Our target was the bacterial regulatory protein RecX.

Target sequence: MTEEEPSYAQALQKAFRALAARDRSEREIRTRLKTGKFDDATVDSVVKRLYELGYLDDVAVARRWVRNLAVERLMSDRRIGVRLSDRGLDREVIRASLEEVRREISEAAAVRKILRREIGRTPLPAGTKERQKMVRRLMGLGFPPEAVFDNIREIGNEEEDIP

Starting minibinder: MSEAAREANRRYLANPEAFVEAVRERFRREGVPERDIEAALRQIPSPEEVERKGMNMQVLVAQLLQEAMEAAARRR

Predicted complex (target, then binder):
Amino acid sequence: MTEEEPSYAQALQKAFRALAARDRSEREIRTRLKTGKFDDATVDSVVKRLYELGYLDDVAVARRWVRNLAVERLMSDRRIGVRLSDRGLDREVIRASLEEVRREISEAAAVRKILRREIGRTPLPAGTKERQKMVRRLMGLGFPPEAVFDNIREIGNEEEDIP
Amino acid sequence: MSEAAREANRRYLANPEAFVEAVRERFRREGVPERDIEAALRQIPSPEEVERKGMNMQVLVAQLLQEAMEAAARRR
Repeated sequence: MTEEEPSYAQALQKAFRALAARDRSEREIRTRLKTGKFDDATVDSVVKRLYELGYLDDVAVARRWVRNLAVERLMSDRRIGVRLSDRGLDREVIRASLEEVRREISEAAAVRKILRREIGRTPLPAGTKERQKMVRRLMGLGFPPEAVFDNIREIGNEEEDIP
Repeated sequence: MSEAAREANRRYLANPEAFVEAVRERFRREGVPERDIEAALRQIPSPEEVERKGMNMQVLVAQLLQEAMEAAARRR
């Protein structure tokens, strides 16, 4: 039995199958291989090989996931961070990817898009139930207070105060 | 997914038959026996499945090459 040599080949195959099926972080690949009972030396060798082949790139995965969540799904940094951390991405990789995407679409801009989509240009006057409900909703989505209140005030100002 | 992976997917979706022939020629250059090439090519999912599941054709081709080489080695 030459299980050490077949073990590397078997681990590599398992990793290839996982990566061909969809994007995976390095941690997700390591977890799959450990679940498959490959020893740490084999896992390290496979991961090193995957980086050499260009098949692992947590930065590229983070950038694509962050862009989808921030631009398409209009998610807050707080919620994006939790999602990507759950997927095994490193904190610094997540932070850098968020910094990059927020130069394209700030959290304030995301809140503005949510408001336009849900209530158009309808003013939200101070003291109304509609304003309170929207503030609670946006805060519940994890957006920072500044992004929420600035947008709520801006829409009301532009549409309430200027005929 | 890298730019190379996106390009591989684009090429497969645009012309699946041409993509498969390019894979066949690549496997021949890598020294894969013809019987193992045929077995590998039968495993390529349909363009619809690749698109729907967001599969990575670049990595899939590498997977199939490795499996084909391993199968050939077992017969020696």

Every structure and every verdict on binding here came from computational prediction, not measurement.

## Variant 1

With A62Q and Q66F, both in binder helix 5, the predicted interaction gained strength over the starting design. The old glutamine at 66 had touched only RecX's Phe16, whereas the phenylalanine ring also lay against Ala9, Leu12 and Gln13. The longer side chain at 62 kept target Tyr55 and added Phe16. Better coverage of this largely hydrophobic patch probably explained the gain, and both replacements were carried forward.

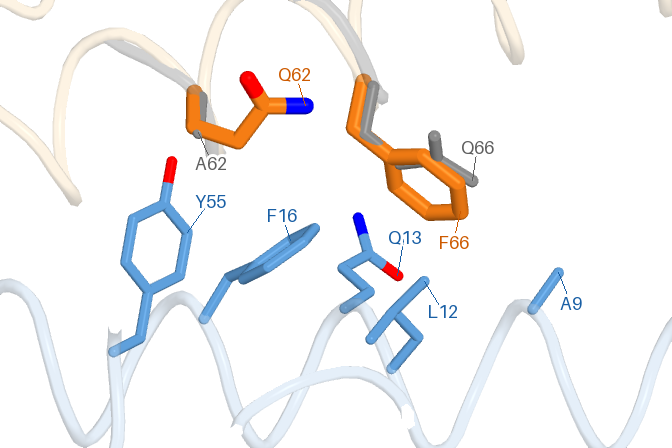
Q66F and A62Q beside RecX Ala9, Leu12, Gln13, Phe16 and Tyr55, with old side chains gray, new ones orange and target residues blue. Each close-up shows one of several predicted models, with close polar atoms joined by dashes; only those that persist from model to model count as bonds in the text.

## Variant 2

When A5N, P16R and A73R were introduced, the computed verdict for binding was improvement. These positions, in helices 1, 2 and 5, made no lasting contact with RecX before or after, so the cause was unclear. Elsewhere, binder Asn56 gained a hydrogen bond to the backbone of target Leu19, while binder Met1's backbone lost one to target Asp23. All three replacements were kept.

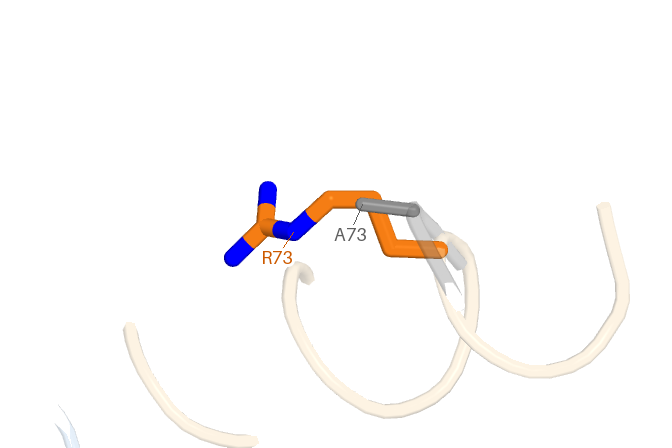
A73R, with no target residue near enough to draw.

## Variant 3

E30A and M69K yielded a binder predicted to match the best design so far. Neither site, in helices 2 and 5, engaged RecX with either side chain, which may be why the changes in charge mattered little. Neither was kept.

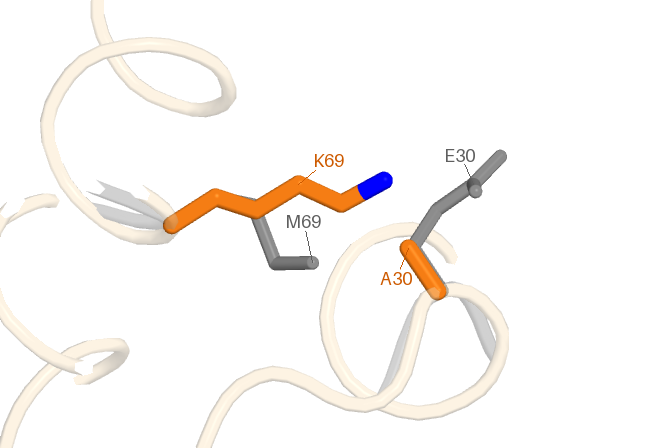
E30A and M69K, with no RecX residue nearby.

## Variant 4

With K53L, M55Q and Q58I, the modelled interaction lost much of its strength against the best design so far. The binder's loop residue Met55 had rested on target Ala21, while its Lys53 grazed target Ala21 and Arg22, and its Gln58 brushed target Tyr55. The variant could not be placed reliably, and those modest contacts did not readily explain so large a drop.

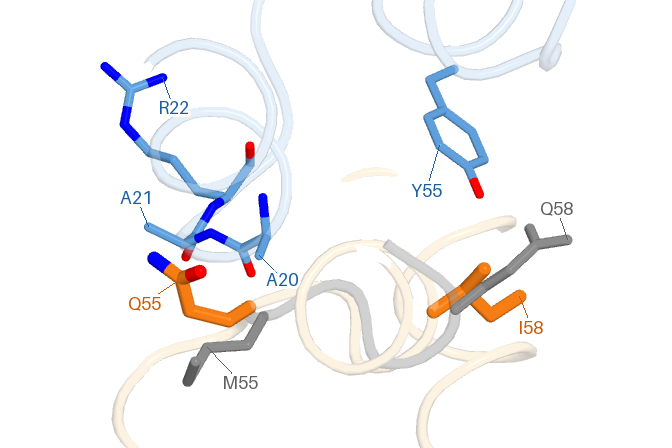
Q58I and M55Q, overlaid on the earlier pose, near RecX Ala20, Ala21, Arg22 and Tyr55.

## Variant 5

For Q63Y, F66L and E67D, the predicted verdict was severe impairment. Leucine at 66 held only target Phe16, and tyrosine at 63 traded target Arg17 for Gln13. Aspartate at 67, one carbon shorter than glutamate, still hydrogen-bonded to RecX's Gln13 but lost the salt bridge to its Arg17. Thinner packing and the release of Arg17 could both have contributed.

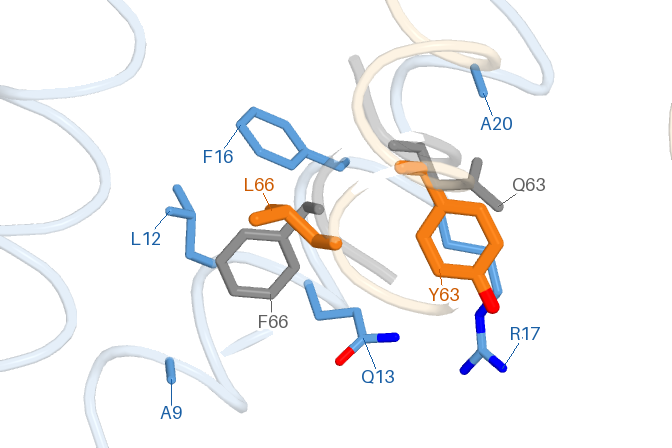
F66L and Q63Y facing RecX Ala9, Leu12, Gln13, Phe16 and Arg17.

## Variant 6

E30A and R35E produced a binder computed to be on a par with the best design so far, which stayed unchanged. These sites in helices 2 and 3 had no steady partner on RecX, so even a charge reversal apparently had little to disturb.

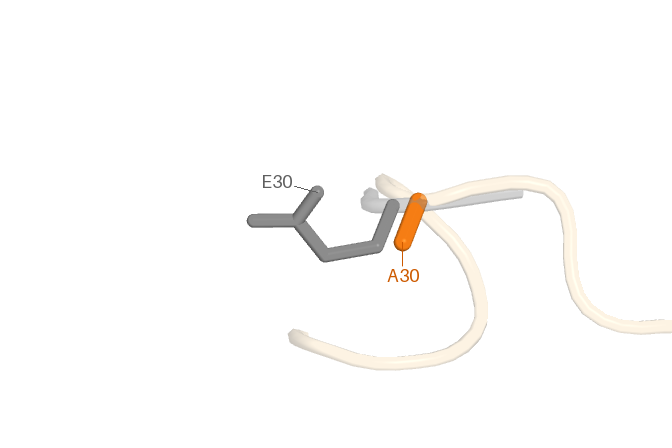
E30A, with no target residue in drawing range.

## Variant 7

The R6P, L60A and Q63V variant made a far weaker predicted interaction. Binder Leu60 had covered target Ala20, and binder Gln63 had lain against target Phe16 and Arg17. Shorter side chains might have left gaps there, and proline might have disrupted helix 1, but no dependable pose emerged to check either idea.

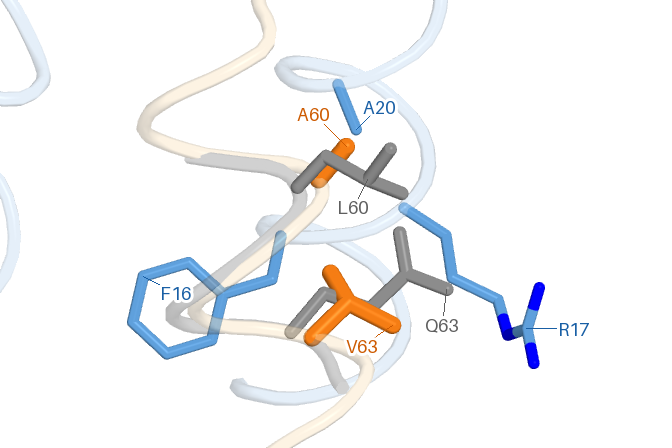
Q63V and L60A beside RecX Phe16, Arg17 and Ala20.

## Variant 8

Once M55F, V59I and E67G went in, modelled binding was badly impaired. The new side chains at 55 and 59 kept the same partners: target Ala21 for the first, and Phe16, Leu19, Ala20 and Tyr55 for the second. Glycine at 67, however, gave up the hydrogen bond to target Gln13 and the salt bridge to Arg17. Since glycine also destabilizes helices, it was the natural suspect, though binder Asn56 lost its bond to target Leu19 as well.

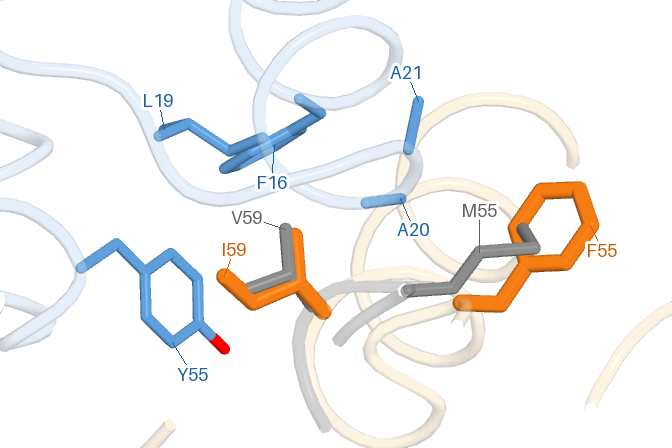
V59I and M55F near RecX Phe16, Leu19, Ala20, Ala21 and Tyr55.

## Variant 9

R6Y, Q58V and F66L yielded a binder expected to be much looser. Some contacts actually grew: the tyrosine hydrogen-bonded to target Arg64 and leaned on it, and the valine settled against target Tyr55. But leucine at 66 again reached only RecX's Phe16, and binder Asn56 and Glu67 lost their hydrogen bonds to target Leu19 and Gln13, respectively. The new contacts seemingly could not make up for the old.

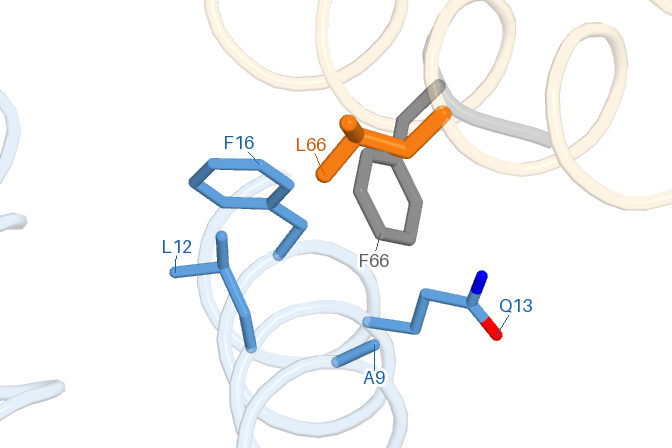
F66L opposite RecX Ala9, Leu12, Gln13 and Phe16.

## Variant 10

With N56V and E67L, the computed interaction fell far below that of the best design so far. The variant had no trustworthy pose, but chemistry suggested a reason. Valine's side chain could not hydrogen-bond to the backbone of target Leu19, and leucine could not replace glutamate's polar links to target Gln13 and Arg17.

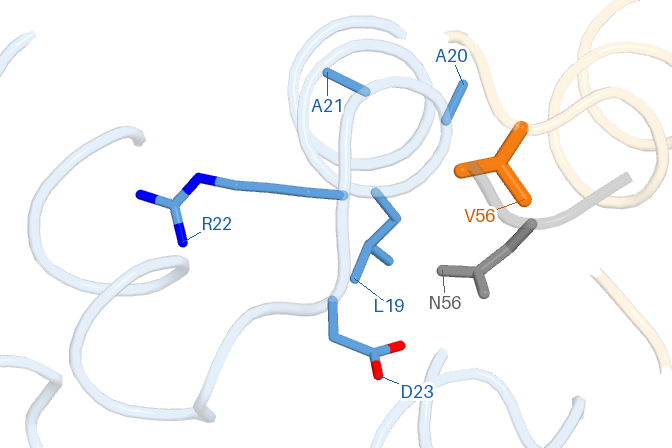
N56V beside RecX Leu19 through Asp23.

## Variant 11

When F66Y and E67M were introduced, the prediction was a large loss of binding. Tyrosine added a hydroxyl to a ring that had sat against the target's nonpolar Ala9, Leu12 and Phe16, while methionine removed the charge facing its Arg17. With both changed together and the binder's placement uncertain, the hydroxyl's own effect remained unknown.

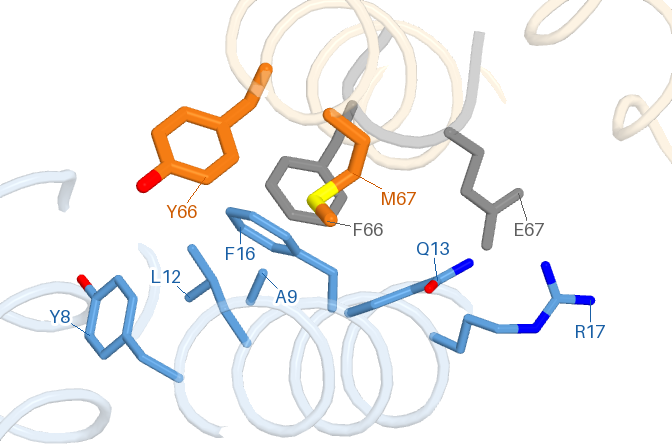
F66Y and E67M near RecX Ala9, Leu12, Gln13, Phe16 and Arg17.

## Variant 12

V61I and M69K gave a binder modelled as equivalent to the best design so far. Although both lay in helix 5, neither position consistently touched RecX. Binder Met55 also slipped off target Ala21, suggesting that this contact was dispensable. The replacements were not carried forward.

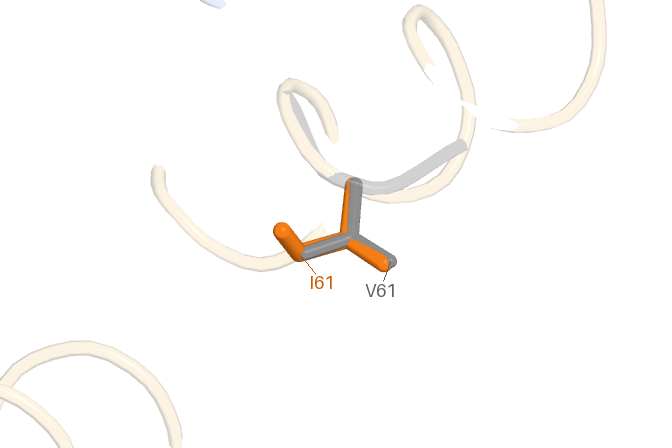
V61I, with no RecX residue close enough to show.

## Variant 13

The N56Y and E67D variant lost a great deal of predicted strength. A bulky ring replaced the small amide that had bonded to the backbone of target Leu19, and the shorter acid may again have fallen short of target Arg17. No reliable arrangement of the complex was available to confirm either reading.

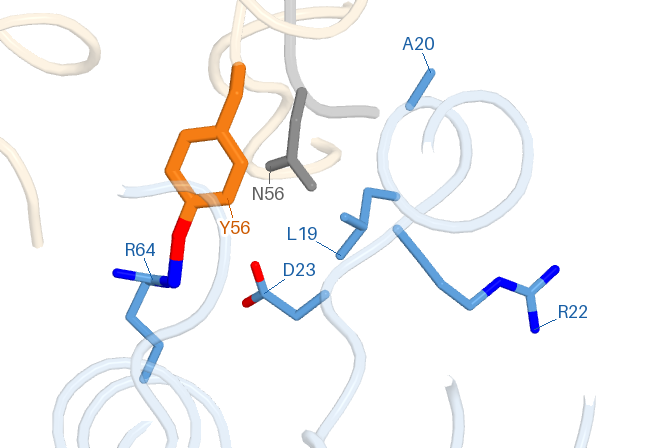
N56Y near RecX Leu19, Ala20, Arg22, Asp23 and Arg64.

## Variant 14

For L60F and E67F, the computed verdict was heavy impairment. Phenylalanine at 60 may have crowded target Ala20, where leucine had fitted, and at 67 it could form no salt bridge with target Arg17. Where this variant sat on RecX was unresolved.

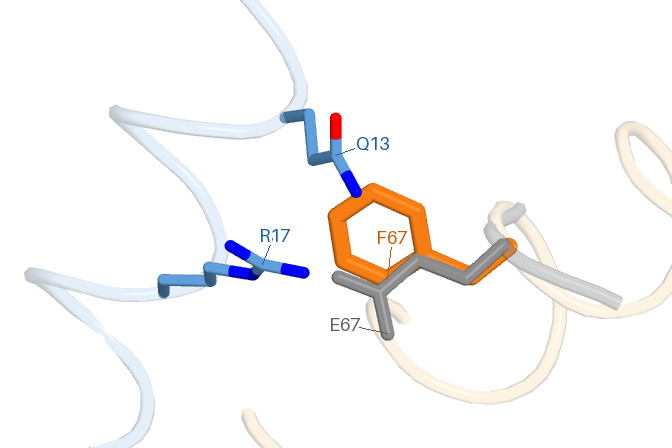
E67F, superimposed on the earlier pose, beside RecX Gln13 and Arg17.

## Variant 15

M1E, N56D and Q62R yielded a far looser binder in the prediction. Binder Met1 had rested on target Tyr55 and Arg64, and binder Gln62 on target Phe16 and Tyr55, so the new charges may have suited this packing poorly. Aspartate at 56 also lacked asparagine's hydrogen-bond donor. The pose was too uncertain to reveal the new contacts.

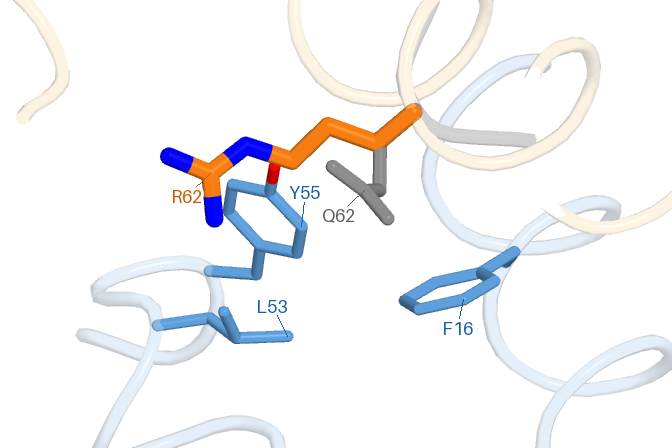
Q62R, laid over the earlier pose, near RecX Phe16, Leu53 and Tyr55.

## Variant 16

With M1Y and Q63N, the modelled interaction weakened sharply against the best design so far. A rigid ring may have fitted target Tyr55 and Arg64 less well than flexible methionine, and asparagine offered less reach toward target Phe16 and Arg17. Without a credible pose, both explanations stayed tentative.

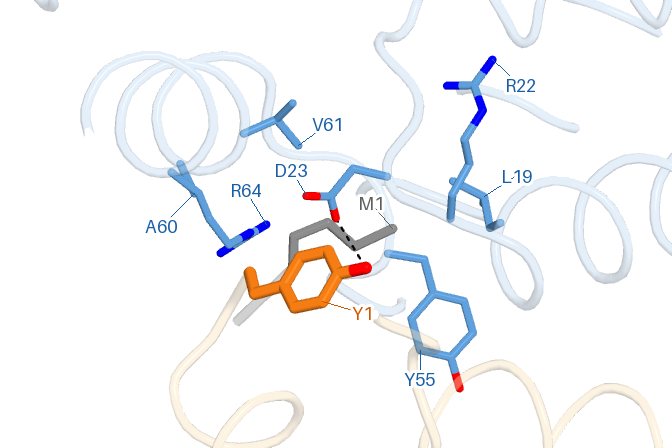
M1Y near RecX Leu19, Asp23, Tyr55, Val61 and Arg64.

## What RecX asked of a binder

The best design overall was variant 2, carrying A5N, P16R, A62Q, Q66F and A73R. It was predicted to bind far better than the starting design, through a confidently modelled interface.

Final sequence: MSEANREANRRYLANREAFVEAVRERFRREGVPERDIEAALRQIPSPEEVERKGMNMQVLVQQLLFEAMEAARRRR

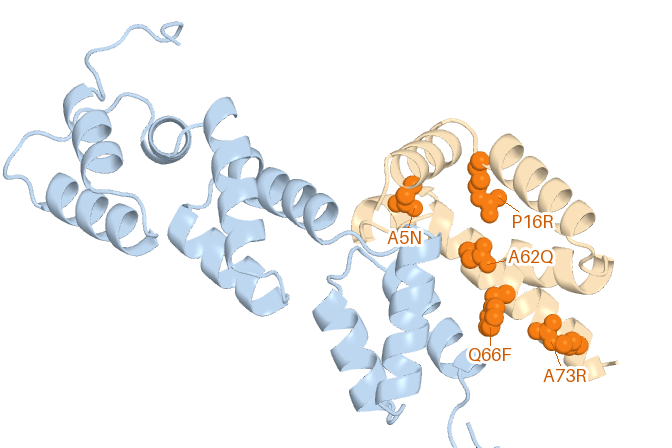
The final complex, with RecX pale blue, the binder pale orange and side chains that differ from the start as orange spheres.

So what did the predictions favor? First, they favored broad packing by binder helix 5 around RecX's Phe16. That meant phenylalanine at 66 spanning target Ala9, Leu12, Gln13 and Phe16, aliphatic side chains at 59 and 60 over target Ala20, and glutamines at 62 and 63 reaching the Phe16 side chain. From the binder's other end, Met1 added packing on target Tyr55 and Arg64.

Second, they favored a polar anchor on each side of that patch: binder Asn56 bonding to the backbone of target Leu19 and Ala20, and binder Glu67, with the length and charge to engage target Gln13 and Arg17.

They disfavored variants that replaced either anchor, or the binder's Leu60, Gln63 or Phe66, while tolerating the changes tried at 30, 35, 61 and 69. Because replacements always came in groups, these lessons rested on recurring patterns, with no single residue's contribution isolated.